Q: The target is phosphohistidine phosphatase from Photobacterium: MKLLYIVRHAKSSWDDPELDDHDRPLNERGLKNAAEMASRFAAWQALPQRILCSTAERAFQTAQFFEQALHPHPTELATTVGLYTDSAHEVVSIIQSVPDEVERLMVVCHNPAINDLVVRLGLKTDNVPTCGLVVFAIEAETWELFGPENCQLLYFDYPKRLAH

The starting binder is a nanobody, numbered sequentially along its chain: QVQLVESGGGLVQPGGSLRLSCAASGNGIELFAMNWVRQPPGKGLEWVSGIDGFAGRTTYADSVEGRFTIIRDNDKKMVYLQMTSLKTEDTAVYYCAKGGWPPDVPPDDYEGQGTQVTVSS

Structure prediction before any mutation:
């Protein structure tokens, strides 16, 4: 059984109009929420072996919070331009190309690709908020076989879910 | 393939206590949320309590909160329902059910025969 952790990047800044979209960093709320979600996540019994994120600055910063919170658990952080996309199909193709020795994979990427993907995989939601986390169990021997027919929802959480 | 086997039911007086057990087997079962549901005589299923597989967070129906405790032991692959201050309205067949977190609707997927709890003077 494989695990897939899907993360929408935390809230980004629009403060500098001269930055390209790709280079927009997290805003102050985004930094706070990423730290909080990573802290909740680090206490879990099952943690990713690999984090694969979009090259976009906001996705990379979000992924770094998760990687840092997992220490000393061994986790590899890598980026790919293929996750800088609006297409759920492209996200699926990236996941299906992951080496099969990776049993627990986190991907950090963007809407609308995340909303389209998680609904296809069986999450009943209108939206995954920024820094939202969705986890699926994958009943497949290889990532190539990953698809809707072998996914079961394990967990869905987001920053405001535990706001007191 | 997941298999769920409930046990520990019986006849108990009002105010009494009982501990239900669920033996849960299957690949990765420790990662799934586990729930107790019950079916009172002549009624539909009611959700009672749940516990998630990742952080061990618990939730309870209002009618049992403060009286019932859900407990998970992943080493023994067991889920328990510790019931105290039992009332006649707690009389039901109790089932254990696998799910995701959070529960969206009362589960209607249960695979065991359940265990009968009867609270009567």
């Amino acid at each position: 059984m494989k695990l897939l952790y899907i993360v929408r990047h935390a809230k980004s800044s629009w403060d500098d109009p001269e930055l390209d979209d790709h280079d927009r960093p997290l805003n102050e709320r985004g930094l706070k929420n990423a730290a909080e979600m990573a802290s909740r996540f680090a206490a879990w019994q099952a943690l990713p072996q690999r984090i694969l994120c979009s090259t976009a600055e906001r996705a990379f910063q979000t992924a770094q919070f998760f990687e840092q919170a997992l220490h000393p658990h061994p986790t590899e952080l890598a980026t790919t331009v293929g996750l800088y996309t609006d297409s759920a199909h492209e996200v699926v193709s990236i996941i299906q190309s992951v080496p099969d020795e990776v049993e627990r994979l986190m991907v950090v990427c963007h809407n609308p690709a995340i909303n389209d993907l998680v609904v296809r995989l069986g999450l009943k939601t209108d939206n995954v908020p920024t820094c939202g986390l969705v986890v699926f169990a994958i009943e497949a021997e290889t990532w190539e076989l990953f698809g809707p027919e072998n996914c079961q929802l394990l967990y869905f959480d987001y920053p405001k879910r535990l706001a007191h | 393939q997941v298999q769920l086997v409930e046990s520990g039911g019986g006849l108990v007086q009002p105010g009494g206590s009982l501990r239900l057990s669920c033996a849960a087997s299957g690949n990765g079962i420790e990662l799934f949320a586990m729930n107790w549901v019950r079916q009172p005589p002549g009624k539909g299923l009611e959700w009672v309590s749940g516990i998630d597989g990742f952080a061990g967070r618990t939730t309870y129906a209002d009618s049992v909160e403060g009286r019932f405790t859900i407990i998970r032991d992943n080493d023994k692959k067991m889920v328990y329902l510790q019931m105290t201050s039992l009332k006649t309205e707690d009389t039901a067949v109790y089932y254990c059910a696998k799910g995701g977190w959070p529960p969206d609707v009362p589960p209607d997927d249960y695979e065991g025969q359940g265990t009968q709890v009867t609270v009567s003077s």

A: All structures and binding effects here are computed estimates, and none has been tested by experiment.

Q: In which direction does changing the binder's glycine 53 to leucine push binding?

A: Sharply downward, in the prediction. Gly53, in the CDR2 loop, forms a backbone hydrogen bond to the target's Gln45, whereas the leucine variant has no reliable bound pose. The loop may need glycine's small size or backbone freedom. The starting design remains the template, the best so far, on which each variant is built.

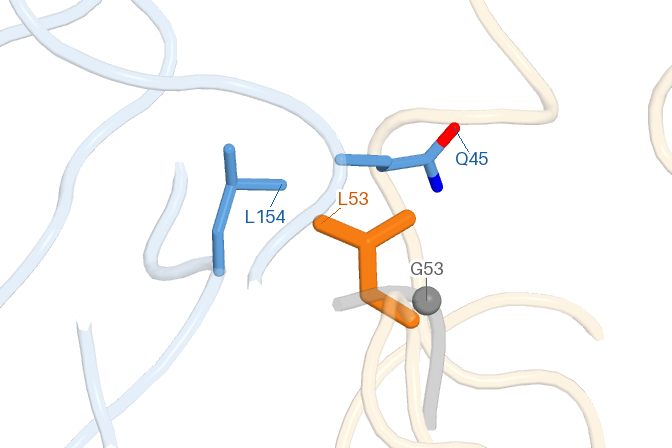
Glycine 53 to leucine, overlaid on the template's pose near target Gln45 and Leu154, with the old side chain gray, the new one orange and target residues blue. Here and below, any dashes link polar atoms that lie close in one sampled model; the discussion ignores those that don't recur across predictions.

Q: Briefly: leucine 31 to isoleucine and binding?

A: It impairs predicted binding. Leu31 in CDR1 rests against the target's Leu3 and Gln45, and with isoleucine the binder's placement becomes uncertain. The two side chains are equal in size, so branching next to the backbone is probably the wrong shape here.

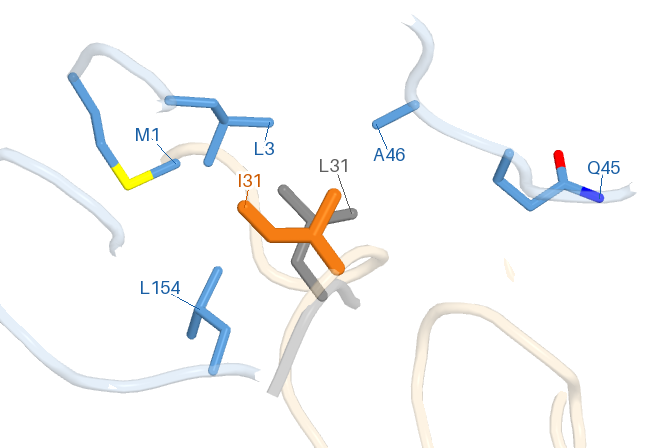
Leucine 31 to isoleucine, beside target Leu3, Gln45 and Leu154.

Q: How does the variant with phenylalanine 54 to isoleucine and arginine 57 to glycine bind compared with the template?

A: About equally in the model, so the template stays. Ile54 keeps this CDR2 position's contacts with target Trp44, Leu154 and Tyr155. Gly57 gives up a salt bridge to target Asp157. The binder's Ala55 now meets target Tyr155, while its Pro102 leaves target Arg161. The salt bridge seems dispensable, though gains could be offsetting losses.

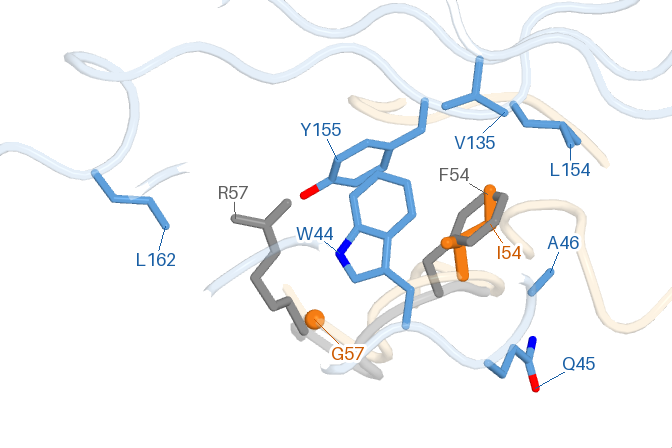
Phenylalanine 54 to isoleucine and arginine 57 to glycine, with target Trp44, Leu154 and Tyr155.

Q: Which way do arginine 57 to tyrosine and proline 102 to valine move binding?

A: Strongly upward, by prediction, and this becomes the template. Tyr57 trades the salt bridge for glancing contacts with target Arg40, Tyr155, Arg161 and Leu162. In CDR3, Pro102 lay against target Arg161, while Val102 grazes target Leu123, Leu153 and Phe156. The binder's Pro103 now settles onto target Phe156, Tyr158 and Arg161. Removing a rigid proline may let the loop reseat, but neither substitution can be credited alone.

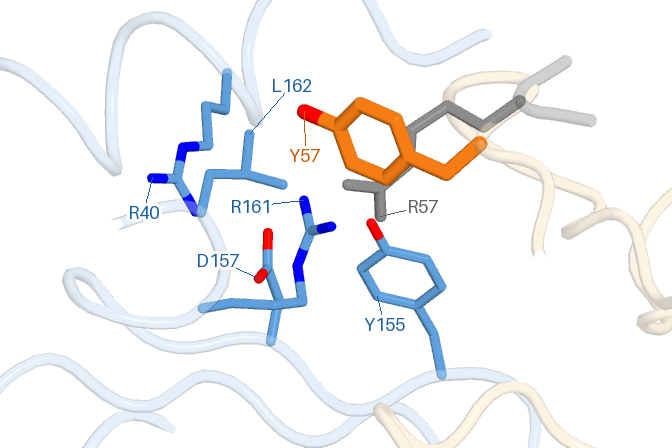
Arginine 57 to tyrosine, among target Arg40, Tyr155, Asp157 and Arg161.

Q: In short, what do tyrosine 57 to arginine and proline 103 to leucine do to binding?

A: They are predicted to impair it greatly. Tyr57's light contacts and Pro103's seat on target Phe156, Tyr158 and Arg161 give way to an uncertain pose. Proline's ring may suit that aromatic patch, although the two effects cannot be separated.

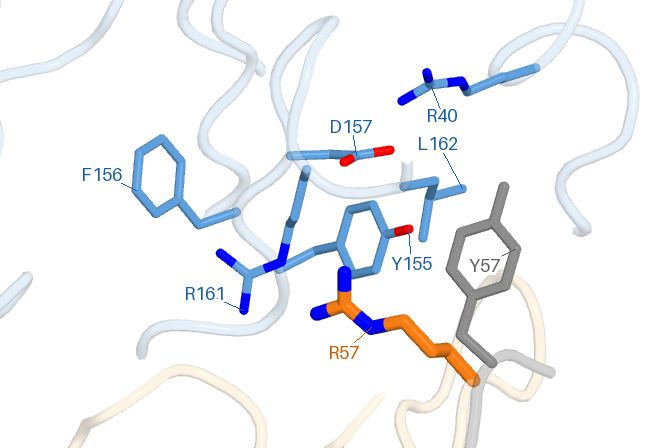
Tyrosine 57 to arginine, near target Arg40, Tyr155 and Asp157.

Q: Describe how the phenylalanine 32 to histidine variant binds relative to the template.

A: Far more weakly, according to the model. Phe32 in CDR1 lies against target Gln152 and Leu154, and histidine yields no dependable complex. A smaller, more polar ring is probably a poor partner for that leucine.

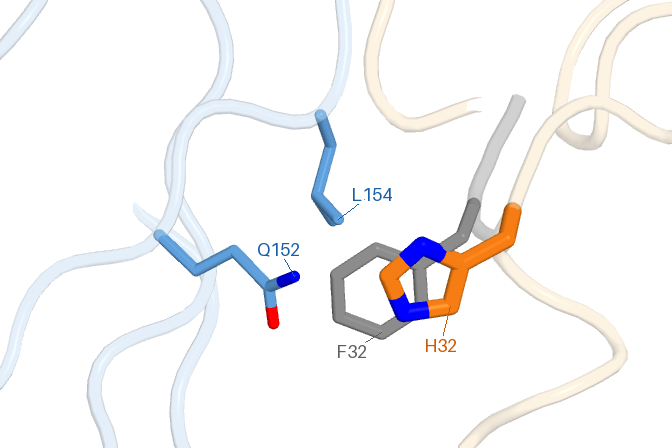
Phenylalanine 32 to histidine, with target Gln152 and Leu154.

Q: Where does valine 102 to tyrosine send binding?

A: Predicted binding drops steeply. Valine only brushes target Leu123, Leu153 and Phe156, yet the tyrosine variant cannot be placed with confidence. Light contact need not mean room for a large ring.

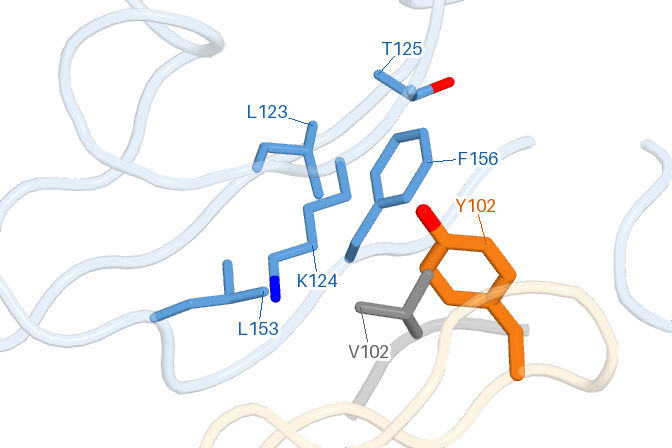
Valine 102 to tyrosine, near target Leu123, Leu153 and Phe156.

Q: Briefly: leucine 31 to tyrosine and binding?

A: It improves predicted binding and is carried forward. In this template Leu31 contacts target Leu3 and Leu154. Tyrosine keeps both and adds Met1, Gln45 and Ala46, and the binder's Val102 sits more firmly on target Leu153 and Phe156. The long, flat ring appears to cover more of this largely nonpolar patch.

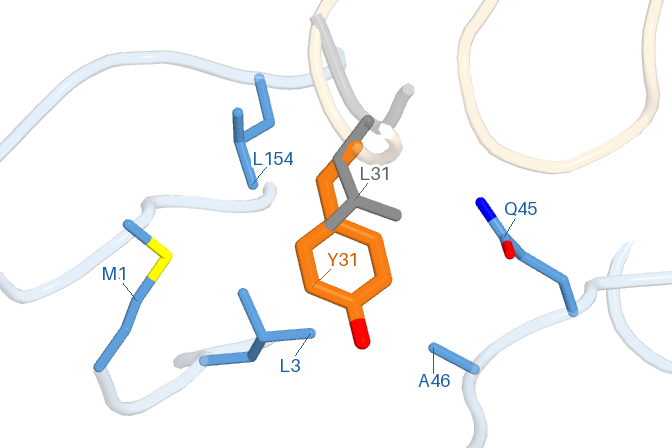
Leucine 31 to tyrosine, with target Met1, Leu3, Gln45, Ala46 and Leu154.

Q: How does the glycine 28 to lysine variant compare with the template?

A: It is expected to bind much more weakly. Gly28 skims target Met1, and with lysine no convincing pose emerges. So slight a contact does not explain the loss; perhaps CDR1 needs glycine to take its shape.

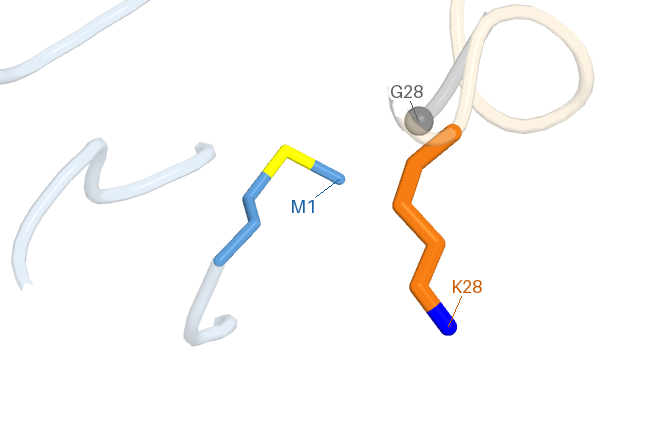
Glycine 28 to lysine, beside target Met1.

Q: In which direction do asparagine 27 to arginine and phenylalanine 54 to leucine push binding?

A: Far downward, as computed. Asn27 in CDR1 lightly touches target Met1 and Glu139, whereas Arg27 forms a salt bridge with target Glu141. Leu54 keeps most of phenylalanine's contacts, exchanging target Ala46 for Val135. The binder's Ala55 gains target Trp44, and its Val102 loses target Phe156. These shifts do not readily explain the drop, and a new salt bridge is clearly no guarantee of improvement.

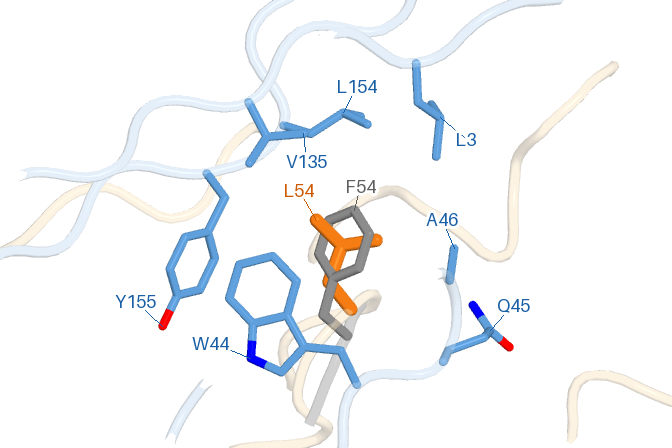
Phenylalanine 54 to leucine, among target Trp44, Ala46, Val135 and Tyr155.

Q: In brief, the effect of alanine 55 to phenylalanine with valine 102 to threonine?

A: Modelled binding suffers badly. Ala55 just reaches target Trp44, and Val102 leans on target Leu153 and Phe156, but the variant has no trustworthy pose. Crowding in CDR2 or a hydroxyl against a hydrophobic surface could be responsible.

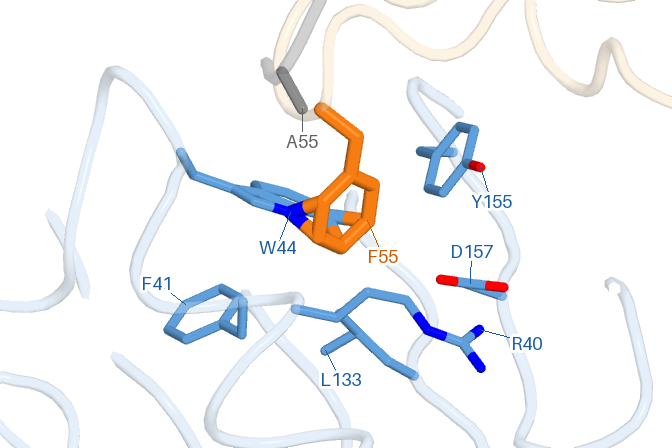
Alanine 55 to phenylalanine, near target Arg40, Trp44 and Tyr155.

Q: Describe binding with glutamate 30 to aspartate and aspartate 52 to asparagine.

A: It is predicted to be far weaker than the template's. Glu30 makes a backbone hydrogen bond to target Gln45, and Asp52 lies against target Tyr155. With one shortened and the other neutralized, the pose is unreliable. Both substitutions look mild, and the contacts do not show which matters.

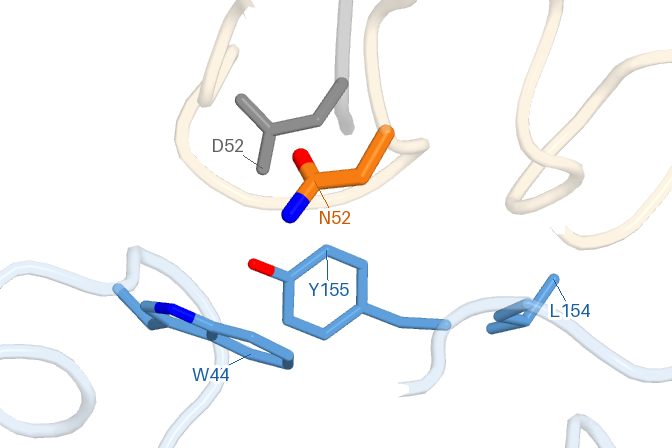
Aspartate 52 to asparagine, with target Trp44, Leu154 and Tyr155.

Q: Which way does lysine 98 to leucine move binding?

A: Steeply downward, in the model. Lys98, at the base of CDR3, hydrogen bonds to target Gln152. Leucine's side chain cannot do that, which may be why the variant finds no well-defined placement.

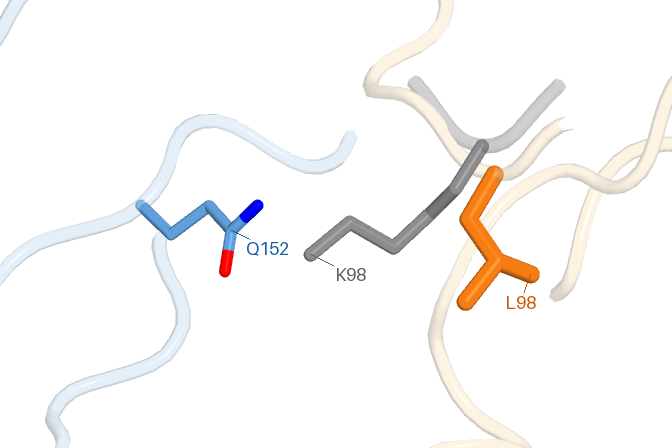
Lysine 98 to leucine, beside target Gln152.

Q: Briefly: glycine 100 to alanine and binding?

A: It improves computed binding and joins the template. Gly100 in CDR3 hardly reaches the target strand at Leu153 and Leu154, while alanine nestles against both. The added methyl probably fills a small hydrophobic gap, outweighing the lost contact between binder Asp52 and target Tyr155.

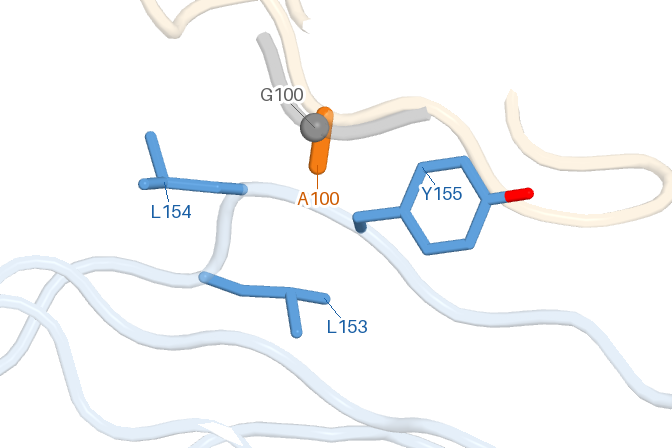
Glycine 100 to alanine, with target Leu153, Leu154 and Tyr155.

Q: How does the variant with tyrosine 31 to serine and tryptophan 101 to isoleucine bind?

A: Much more weakly than the template, by prediction. Tyr31 covers the patch around target Leu3. Trp101 pairs its backbone with those of target Leu154 and Phe156 and rests on Tyr155. Without the two rings the pose is uncertain, plausibly through lost contact surface at either site.

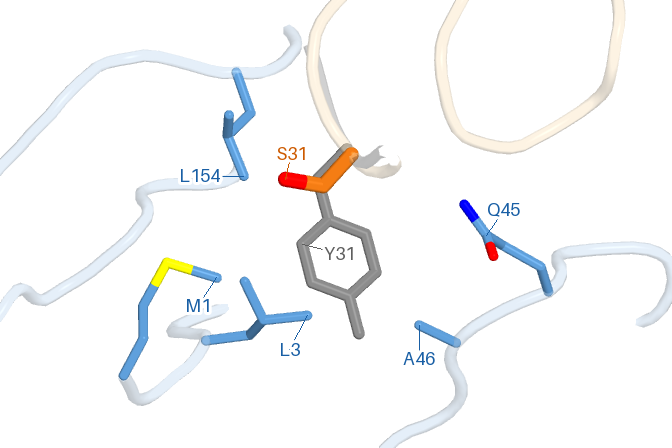
Tyrosine 31 to serine, overlaid on the template's pose near target Met1, Leu3 and Gln45.

Q: In which direction does tyrosine 31 to isoleucine push binding?

A: Downward, as modelled. Isoleucine retains target Met1 and Leu154 but loses Leu3, Gln45 and Ala46, and binder Phe54 slips off target Val135. Since isoleucine also trails leucine here, reach and shape seem to matter beyond hydrophobicity.

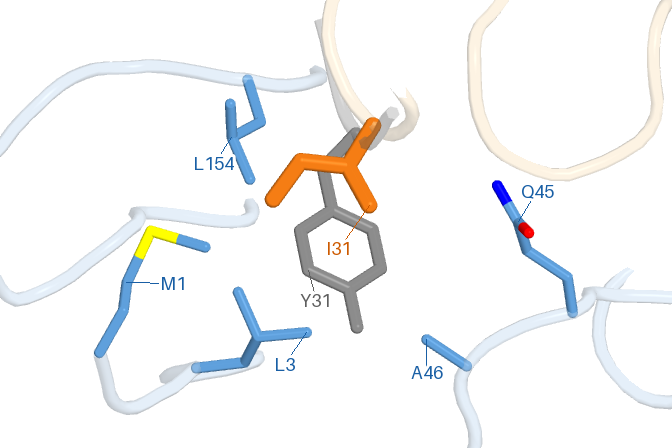
Tyrosine 31 to isoleucine, with target Met1, Leu3, Gln45, Ala46 and Leu154.

Q: In short, what does phenylalanine 32 to valine do?

A: It severely impairs predicted binding. Phenylalanine spans target Gln152 and Leu154, while valine only grazes Leu154. Target Gln45 also loses its hydrogen bonds with binder Glu30 and Gly53 and its contact with Tyr31. Together with the histidine result, this suggests that a large nonpolar ring helps position both CDR1 and CDR2.

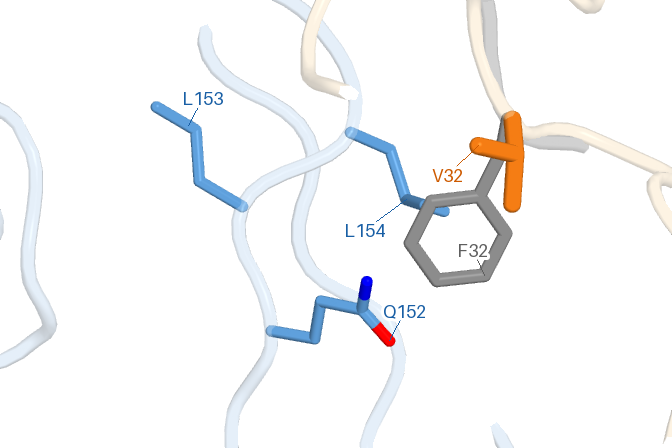
Phenylalanine 32 to valine, near target Gln152, Leu153 and Leu154.

Q: Describe how the variant with only phenylalanine 54 to leucine binds.

A: About as the template does, in the prediction, so phenylalanine stays. Leucine keeps target Trp44, Val135, Leu154 and Tyr155 and the backbone bond with Gln45, losing Ala46. Binder Asp52 and Ala55 pick up target Tyr155 and Trp44 respectively, while Val102 leaves target Phe156. This tolerance points to Arg27 as the likelier problem in the earlier pair, although that template lacks Ala100.

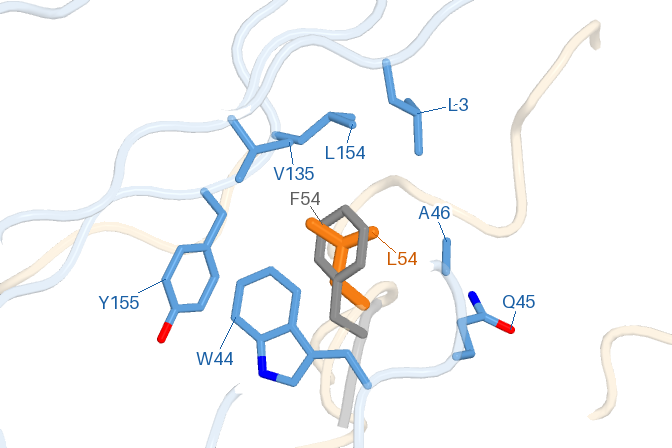
Phenylalanine 54 to leucine, with target Trp44, Gln45, Val135, Leu154 and Tyr155.

Q: Which design is best overall?

A: The one carrying leucine 31 to tyrosine, arginine 57 to tyrosine, glycine 100 to alanine and proline 102 to valine. It has a confidently modelled interface and is predicted to bind far better than the start: QVQLVESGGGLVQPGGSLRLSCAASGNGIEYFAMNWVRQPPGKGLEWVSGIDGFAGYTTYADSVEGRFTIIRDNDKKMVYLQMTSLKTEDTAVYYCAKGAWVPDVPPDDYEGQGTQVTVSS

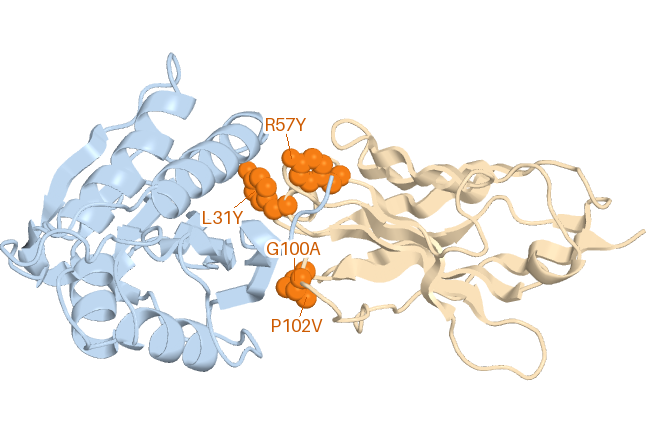
The whole final complex, with the target pale blue, the binder pale orange and the side chains that differ from the start as orange spheres.

Q: What does this target want from a binder?

A: The predictions favor close, mostly hydrophobic coverage of the target strand from Gln152 to Phe156 and the loop from Trp44 to Ala46. Backbone hydrogen bonds anchor it: binder Trp101 pairs with the strand, and binder Glu30, Gly53 and Phe54 engage target Gln45.

On the binder, they favor tyrosine at 31, phenylalanine at 32, a hydrogen-bonding lysine at 98 and alanine at 100. Position 54 accepts leucine as well as phenylalanine. Tyr57 and Val102 are favored as a pair, with Pro103 against target Phe156 and Arg161, though the case for keeping the Trp101 and Pro103 side chains rests on double substitutions.

They disfavor large side chains in place of Gly28 or Gly53, isoleucine at 31, a smaller or more polar residue at 32, leucine at 98 and a bulky ring at 102. Overall, shape and fit appear to count for more than salt bridges.